The target is a bacterial protein annotated as containing the N-terminal domain of an F1/V1/A1 ATPase alpha/beta subunit.

Target sequence: MQDLEAVVRELGQTFRLKGTTAVGDVVLIMVDNPLTMLYGLVTGIERDASRLDEWWHLAMQLLSFPPQHAVWTLRTPQFTGREIFTMGGEKRFVKALDFGGQDGVTGNTIPTVVKKPTLRRIK

Its site includes a helix running from Asp3 to Thr14, a strand bearing Thr36 to Tyr39, and a loop from Leu63 to Pro67. The binder, a 68-residue minibinder, meets it with three strands and a helix.

Starting binder: NIIKLETKKYEGKTYLVLDAELTKINEKGEFKTLPVHVRFEQTEKNKKESYEMAFEIIESSLKLVNRL

Folding the sequences together gives this model.
């Protein structure tokens, strides 16, 4: 418990983080018991229409091995990394990483190349 | 510190797989360990980059552990 909070508190000192989360983002994931750092590629963010409160299905391809798909049902502050939350009685945290525009490659978690945004002008 | 990098195949694709346990001894003499697991899809074009990304994650994670 204390260790997960400590990691979350220090993340911004060593990783570049985003304040928003979108499809195609790579998220850093902290789980507890045992404390573990994982990564996920966001494949979908869909409102759970069956609930009166605002809940979202965060779909991810988990970047551990072997490849696995996960869908977590979370509120906006939870999947944008503003809150530590619990699932099944265990603490978890998820926060999008800032790669400077590089994404979509499974396992690409730290950008090494700055993507040029407008190589082809259409408008 | 225990750091394992392996290439593995899954469903016709090749992956570089990082499994690490990063350890620091805190001010009280206690071990603090952070397991890290990540994979990178590896092709002939990105082989060097995939290792560079793995090492960047190791370095960033070690810096994080040292701040705890």
């Amino acid at each position: 418990m204390q260790d997960l909070e400590a990691v979350v508190r220090e993340l911004g000192q060593t990783f570049r983080l985003k304040g928003t989360t979108a499809v195609g983002d790579v998220v850093l994931i902290m789980v507890d018991n045992p404390l573990t750092m994982l990564y996920g590629l966001v494949t979908g963010i869909e409102r759970d229409a069956s609930r009166l409160d605002e809940w979202w299905h965060l779909a991810m391809q988990l970047l551990s091995f072997p490849p696995q798909h996960a869908v977590w049902t979370l509120r906006t502050p939870q999947f944008t990394g503003r809150e530590i939350f619990t699932m099944g009685g265990e603490k978890r945290f998820v926060k999008a990483l800032d790669f400077g525009g590089q994404d979509g490659v499974t396992g690409n978690t730290i950008p090494t190349v700055v993507k040029k945004p407008t190589l082809r002008r259409i408008k | 510190n225990i750091i394992k990098l392996e290439t593995k195949k899954y469903e016709g694709k090749t992956y570089l797989v990082l499994d690490a346990e990063l350890t620091k001894i805190n001010e009280k003499g206690e071990f603090k360990t952070l397991p890290v697991h990540v994979r990178f899809e590896q092709t002939e074009k990105n082989k060097k980059e995939s290792y560079e990304m793995a090492f960047e994650i190791i370095e960033s994670s070690l810096k994080l552990v040292n701040r705890l």

Each round edits the template, the best binder so far. All structures and binding changes here are computational predictions, not observations.

## Round 1: Tyr10Leu, Val36Tyr, Lys63Thr

The binder's Tyr10 rests against target Phe65, Pro66 and Pro67, Val36 against target Met37, and Lys63 against target Thr14. With all three replaced, computed binding drops sharply. No reliable pose emerges, so blame cannot be assigned, though losing an aromatic ring beside prolines is plausibly costly.

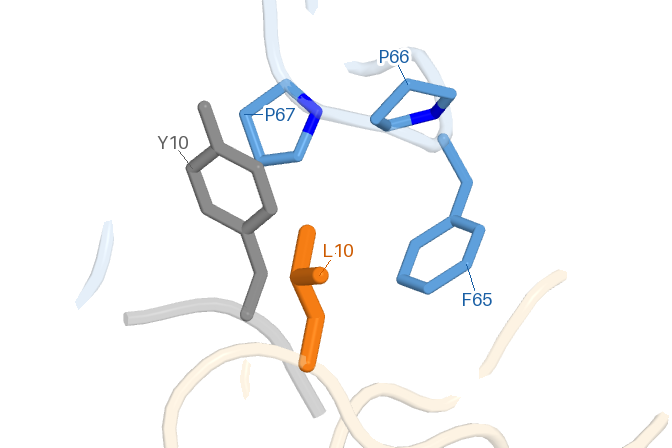
Tyr10Leu beside Phe65, Pro66 and Pro67, with the old side chain gray, the new one orange and target residues blue. Only one of the repeated predictions is pictured each time, with dashes for its possible hydrogen bonds; a bond that most other predictions lack is treated as absent in the text.

## Round 2: Glu49Ala, Met53Arg

In the binder's helix, Glu49 has no lasting contact, and Met53 grazes target Asn108, Thr109 and Ile110. The variant ranks worse. Arg53 now lies against target Phe99 and Ala49 stays unengaged, which does not explain the decline.

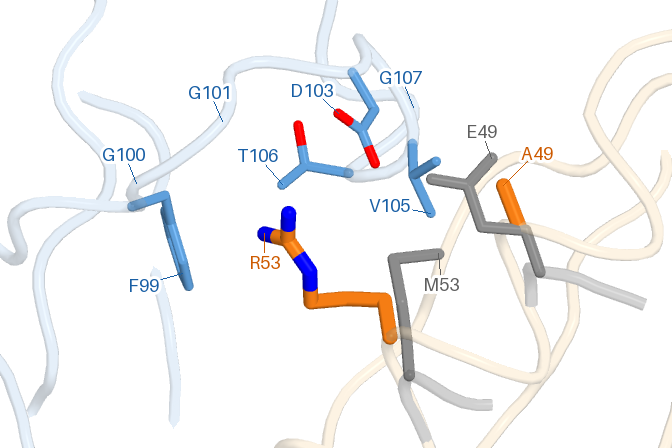
Met53Arg and Glu49Ala near target Phe99, Asp103 and Val105.

## Round 3: Lys8Asn, Ser60Leu

Lys8, in the binder's first strand, touches target Phe65, while the helix's Ser60 touches target Phe15. Computed binding holds steady. Both contacts survive and Leu60 also reaches target Val113, apparently to little effect.

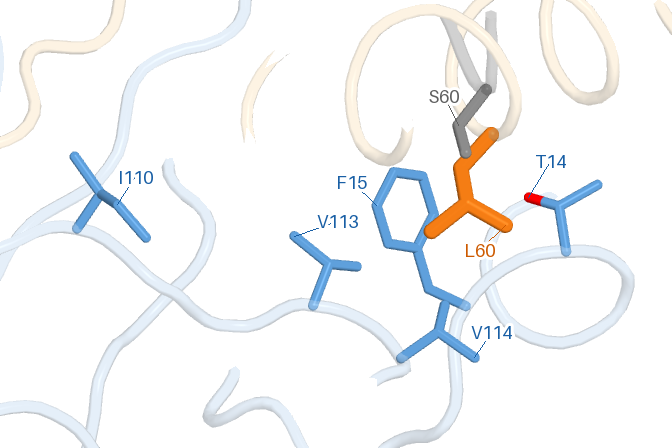
Ser60Leu near target Phe15 and Val113.

## Round 4: Leu34Val, Ile57Gln

Leu34, in the binder's third strand, covers target Leu35 and Met37; the helix's Ile57 meets target Tyr39 and Ile110. This pair ranks far worse, and its placement is uncertain. Shortening one hydrophobic side chain and making another polar may weaken both patches.

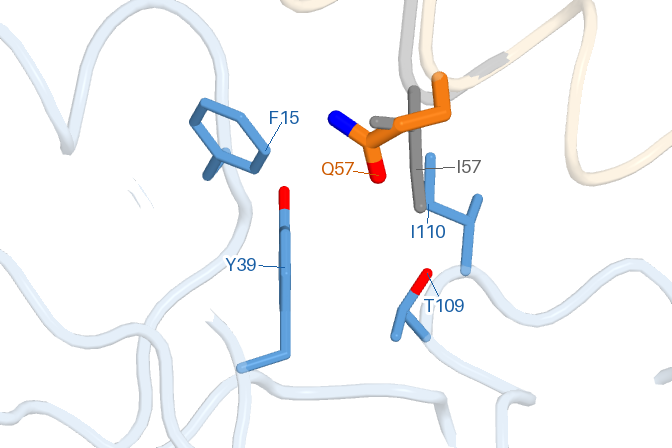
Ile57Gln, laid onto the earlier pose, near target Tyr39 and Ile110.

## Round 5: Phe40Leu, Glu56Ala

Neither the binder's Phe40 nor its Glu56 holds a steady target contact. Computed binding falls steeply. Leu40 brushes target Leu63 and Ala56 meets target Phe99, leaving the loss unexplained; the original residues may support the binder's own fold.

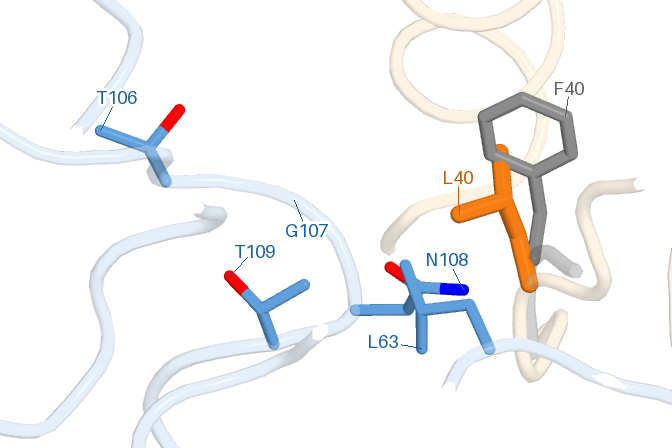
Phe40Leu near target Leu63 and Thr106 to Thr109.

## Round 6: Arg39Ala, Met53Arg

The binder's Arg39 hydrogen-bonds to the backbone of target Leu62 and Ser64, pairs backbone to backbone with Leu63, and leans on Leu63 and Pro67. Met53 skims target Asn108 to Ile110. Computed binding goes up, and this becomes the template.

In a shifted pose, Ala39 keeps the backbone pairing and nestles against target Ser64 and Phe65, while Arg53 grazes target Phe99. The binder's His37 gains a hydrogen bond to the Phe65 backbone. A small residue at 39 may let the strand settle against this loop, though the edits are not tested apart.

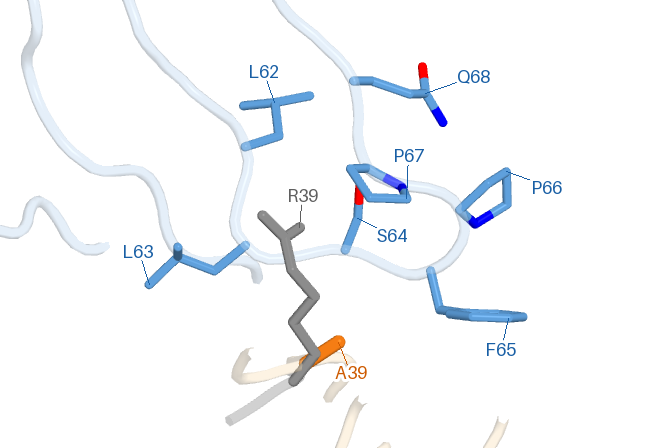
Arg39Ala beside the target stretch from Leu62 to Gln68.

## Round 7: Ala39Glu

The binder's Ala39 sits against target Ser64 and Phe65, its backbone bonded to Leu63. The edit ranks far worse. Glu39 keeps these contacts, but the binder moves: Tyr15 and Val17 leave target Phe65, and Pro35 loses its backbone bond to target Met37. A longer, charged side chain seems to fit poorly here.

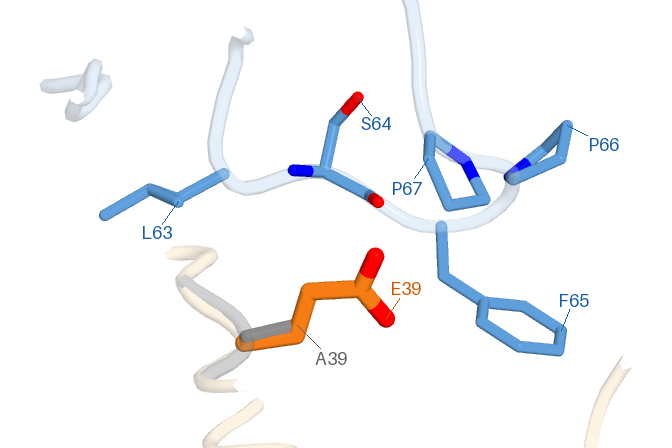
Ala39Glu near target Leu63 to Pro67, with the old binder laid onto the new pose.

## Round 8: Lys9Val, Ile57Val

The binder's Lys9 only brushes target Phe65, and Ile57 contacts target Tyr39. The ranking is essentially unchanged. Val9 remains marginal, while Val57 touches target Tyr39 and Ile110, suggesting that a smaller hydrophobic residue suffices.

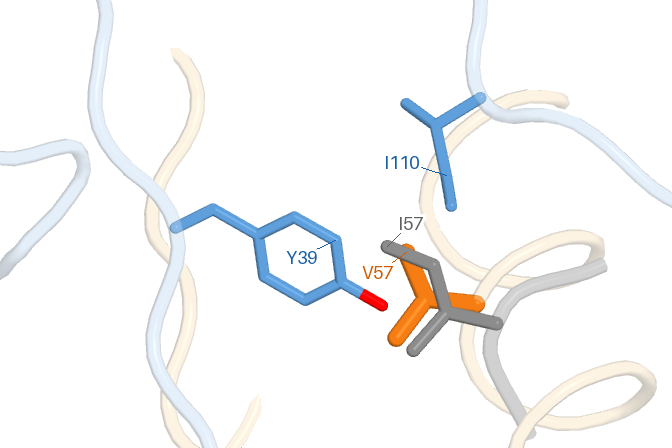
Ile57Val beside target Tyr39 and Ile110.

## Round 9: Glu49Ala, Ser60Arg

On the binder's helix, Glu49 is unengaged and Ser60 touches target Phe15. The pair ranks better and is carried forward. Arg60 lies along target Thr14 and Phe15 and hydrogen-bonds to the Thr14 backbone; Ala49 just reaches target Val105. Arginine offers a polar tip that the leucine tried earlier lacks, a plausible but unisolated source of the gain.

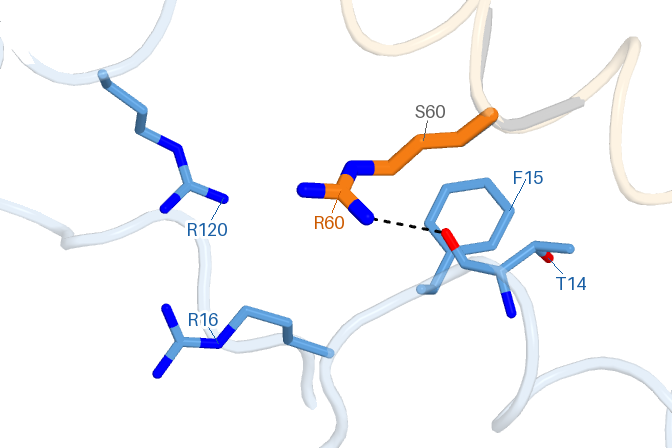
Ser60Arg near target Thr14, Phe15 and Arg16, with the old binder laid onto the new pose.

## Round 10: Pro35Phe

Pro35, in the binder's third strand, touches target Leu35 and Thr36 and shares a backbone hydrogen bond with Met37. Computed binding rises, giving a new template. Phe35 contacts target Pro34 and Thr36, keeps that bond and adds another to the Leu35 backbone. Proline has no amide hydrogen to donate, so replacing it probably extends the strand pairing, and the ring may help too.

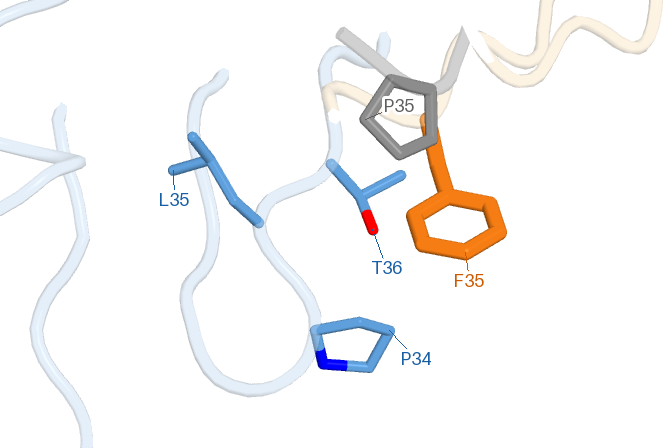
Pro35Phe beside target Pro34, Leu35 and Thr36.

## Round 11: Lys32Arg

The binder's Lys32 forms a salt bridge with target Asp3. Swapping it leaves computed binding about level. Arg32 keeps the bridge, so either positive side chain appears to serve.

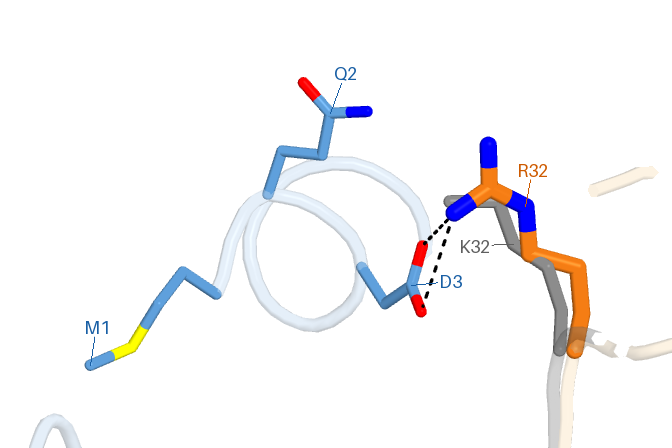
Lys32Arg near target Met1, Gln2 and Asp3.

## Round 12: Lys24Phe, Val38Ala, Lys63Arg

Lys24, in the binder's second strand, has no stable contact; Val38 meets target Tyr39, and Lys63 target Thr14. Together the edits rank better, and all enter the template.

Phe24 now covers target Asp3 and Leu35, while Ala38 and Arg63 keep their predecessors' partners. As the pose shifts, the binder's Asn26 hydrogen-bonds to target Asp3 and Glu27 forms a salt bridge with target Arg9, although His37 leaves the target loop. A closer fit to the target helix may underlie the gain.

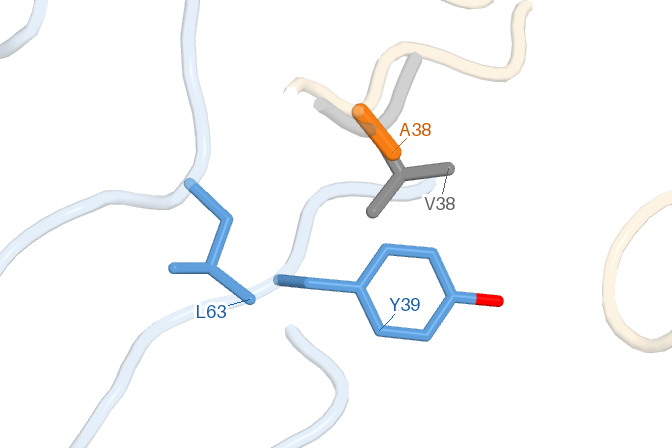
Val38Ala near target Tyr39 and Leu63.

## Round 13: Lys8Glu, Tyr15Met

The binder's Lys8 and Tyr15 both touch target Phe65, and Tyr15 also reaches Pro67. Computed binding barely moves. Both replacements retain Phe65, and although Met15 loses Pro67, a shift returns the binder's His37 to that loop, perhaps compensating.

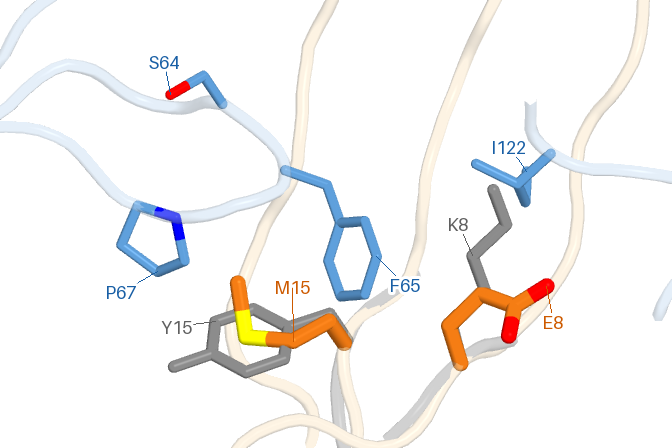
Tyr15Met and Lys8Glu near target Phe65 and Pro67, with the old binder laid onto the new pose.

## Round 14: Arg53Met, Arg63Lys

In the binder's helix, Arg53 rests on target Phe99 and Arg63 on target Thr14. Restoring the starting residues ranks about the same. Both contacts persist, hinting that Arg39Ala mattered more than Met53Arg in round 6.

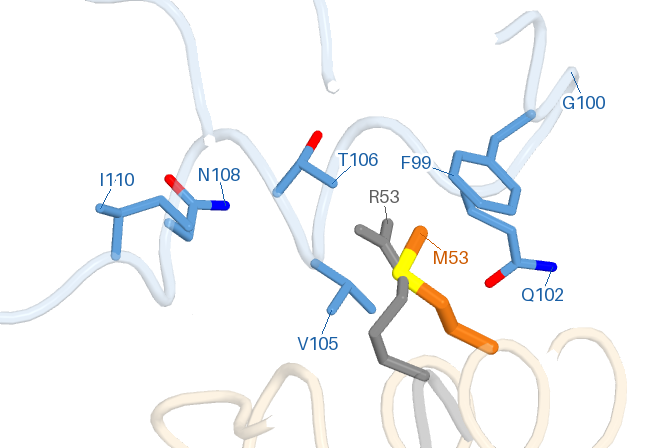
Arg53Met near target Phe99, Val105 and Ile110.

## Round 15: Arg63Lys

The binder's Arg63, lying against target Thr14, is edited alone. There is no appreciable change in computed binding. Lys63 makes the same contact, so round 12's gain probably comes from Phe24, Ala38 or both.

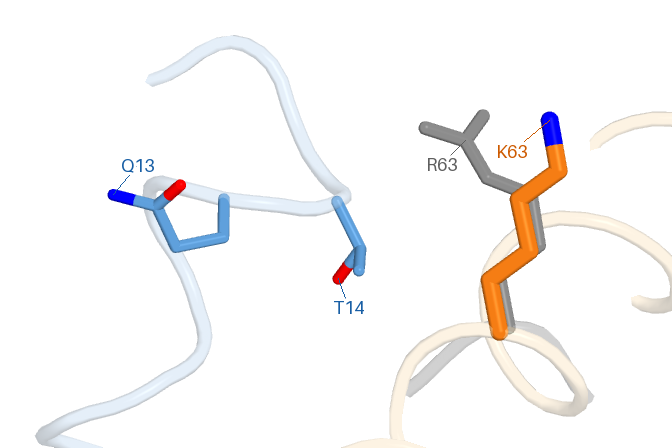
Arg63Lys beside target Gln13 and Thr14.

## Round 16: Val36Ile, Leu64Pro

The binder's Val36 skims target Met37 and Tyr39, while the helix's Leu64 fits against target Glu10, Leu11 and Thr14. Computed binding goes far down. Ile36 contacts Met37, but Pro64 makes no steady contact, and in the shifted pose the binder's Arg60 loses its bond to Thr14. Proline probably disrupts the helix, though Ile36 may contribute.

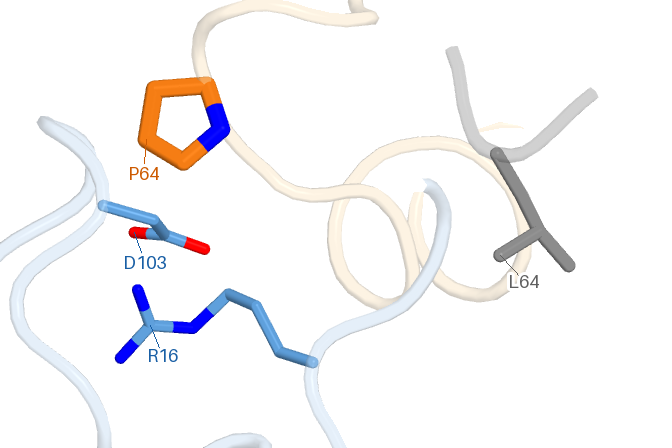
Leu64Pro with target Arg16 and Asp103, the old binder laid onto the new pose.

## What the target asks of a binder

The best design is the round 12 template, which ranks far better than the start and has a confidently predicted interface.

Final binder: NIIKLETKKYEGKTYLVLDAELTFINEKGEFKTLFVHAAFEQTEKNKKASYERAFEIIERSLRLVNRL

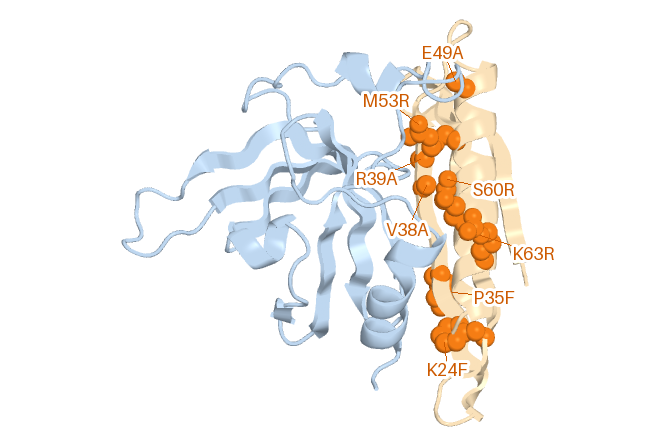
The final complex, with the target pale blue, the binder pale orange and side chains that differ from the start as orange spheres.

The predictions favor a binder strand whose backbone pairs with target Leu35, Met37 and Leu63, with phenylalanine over proline at binder position 35 and a small residue at 39. The best design covers target Phe65 and its neighboring prolines with Tyr10, Tyr15 and Val17, and sets hydrophobic side chains at 34, 57 and 64 against target Met37, Tyr39 and Leu11 respectively. Arg60 reaches the target's Thr14 backbone, while Phe24, Asn26 and a positive residue at 32 gather around target Asp3. Binder positions 8, 53 and 63 appear more forgiving.

The predictions argue against glutamate at 39. Less certainly, since these edits come in groups, they disfavor proline at 64, a polar residue at 57, and trimming Tyr10, Leu34 or Phe40.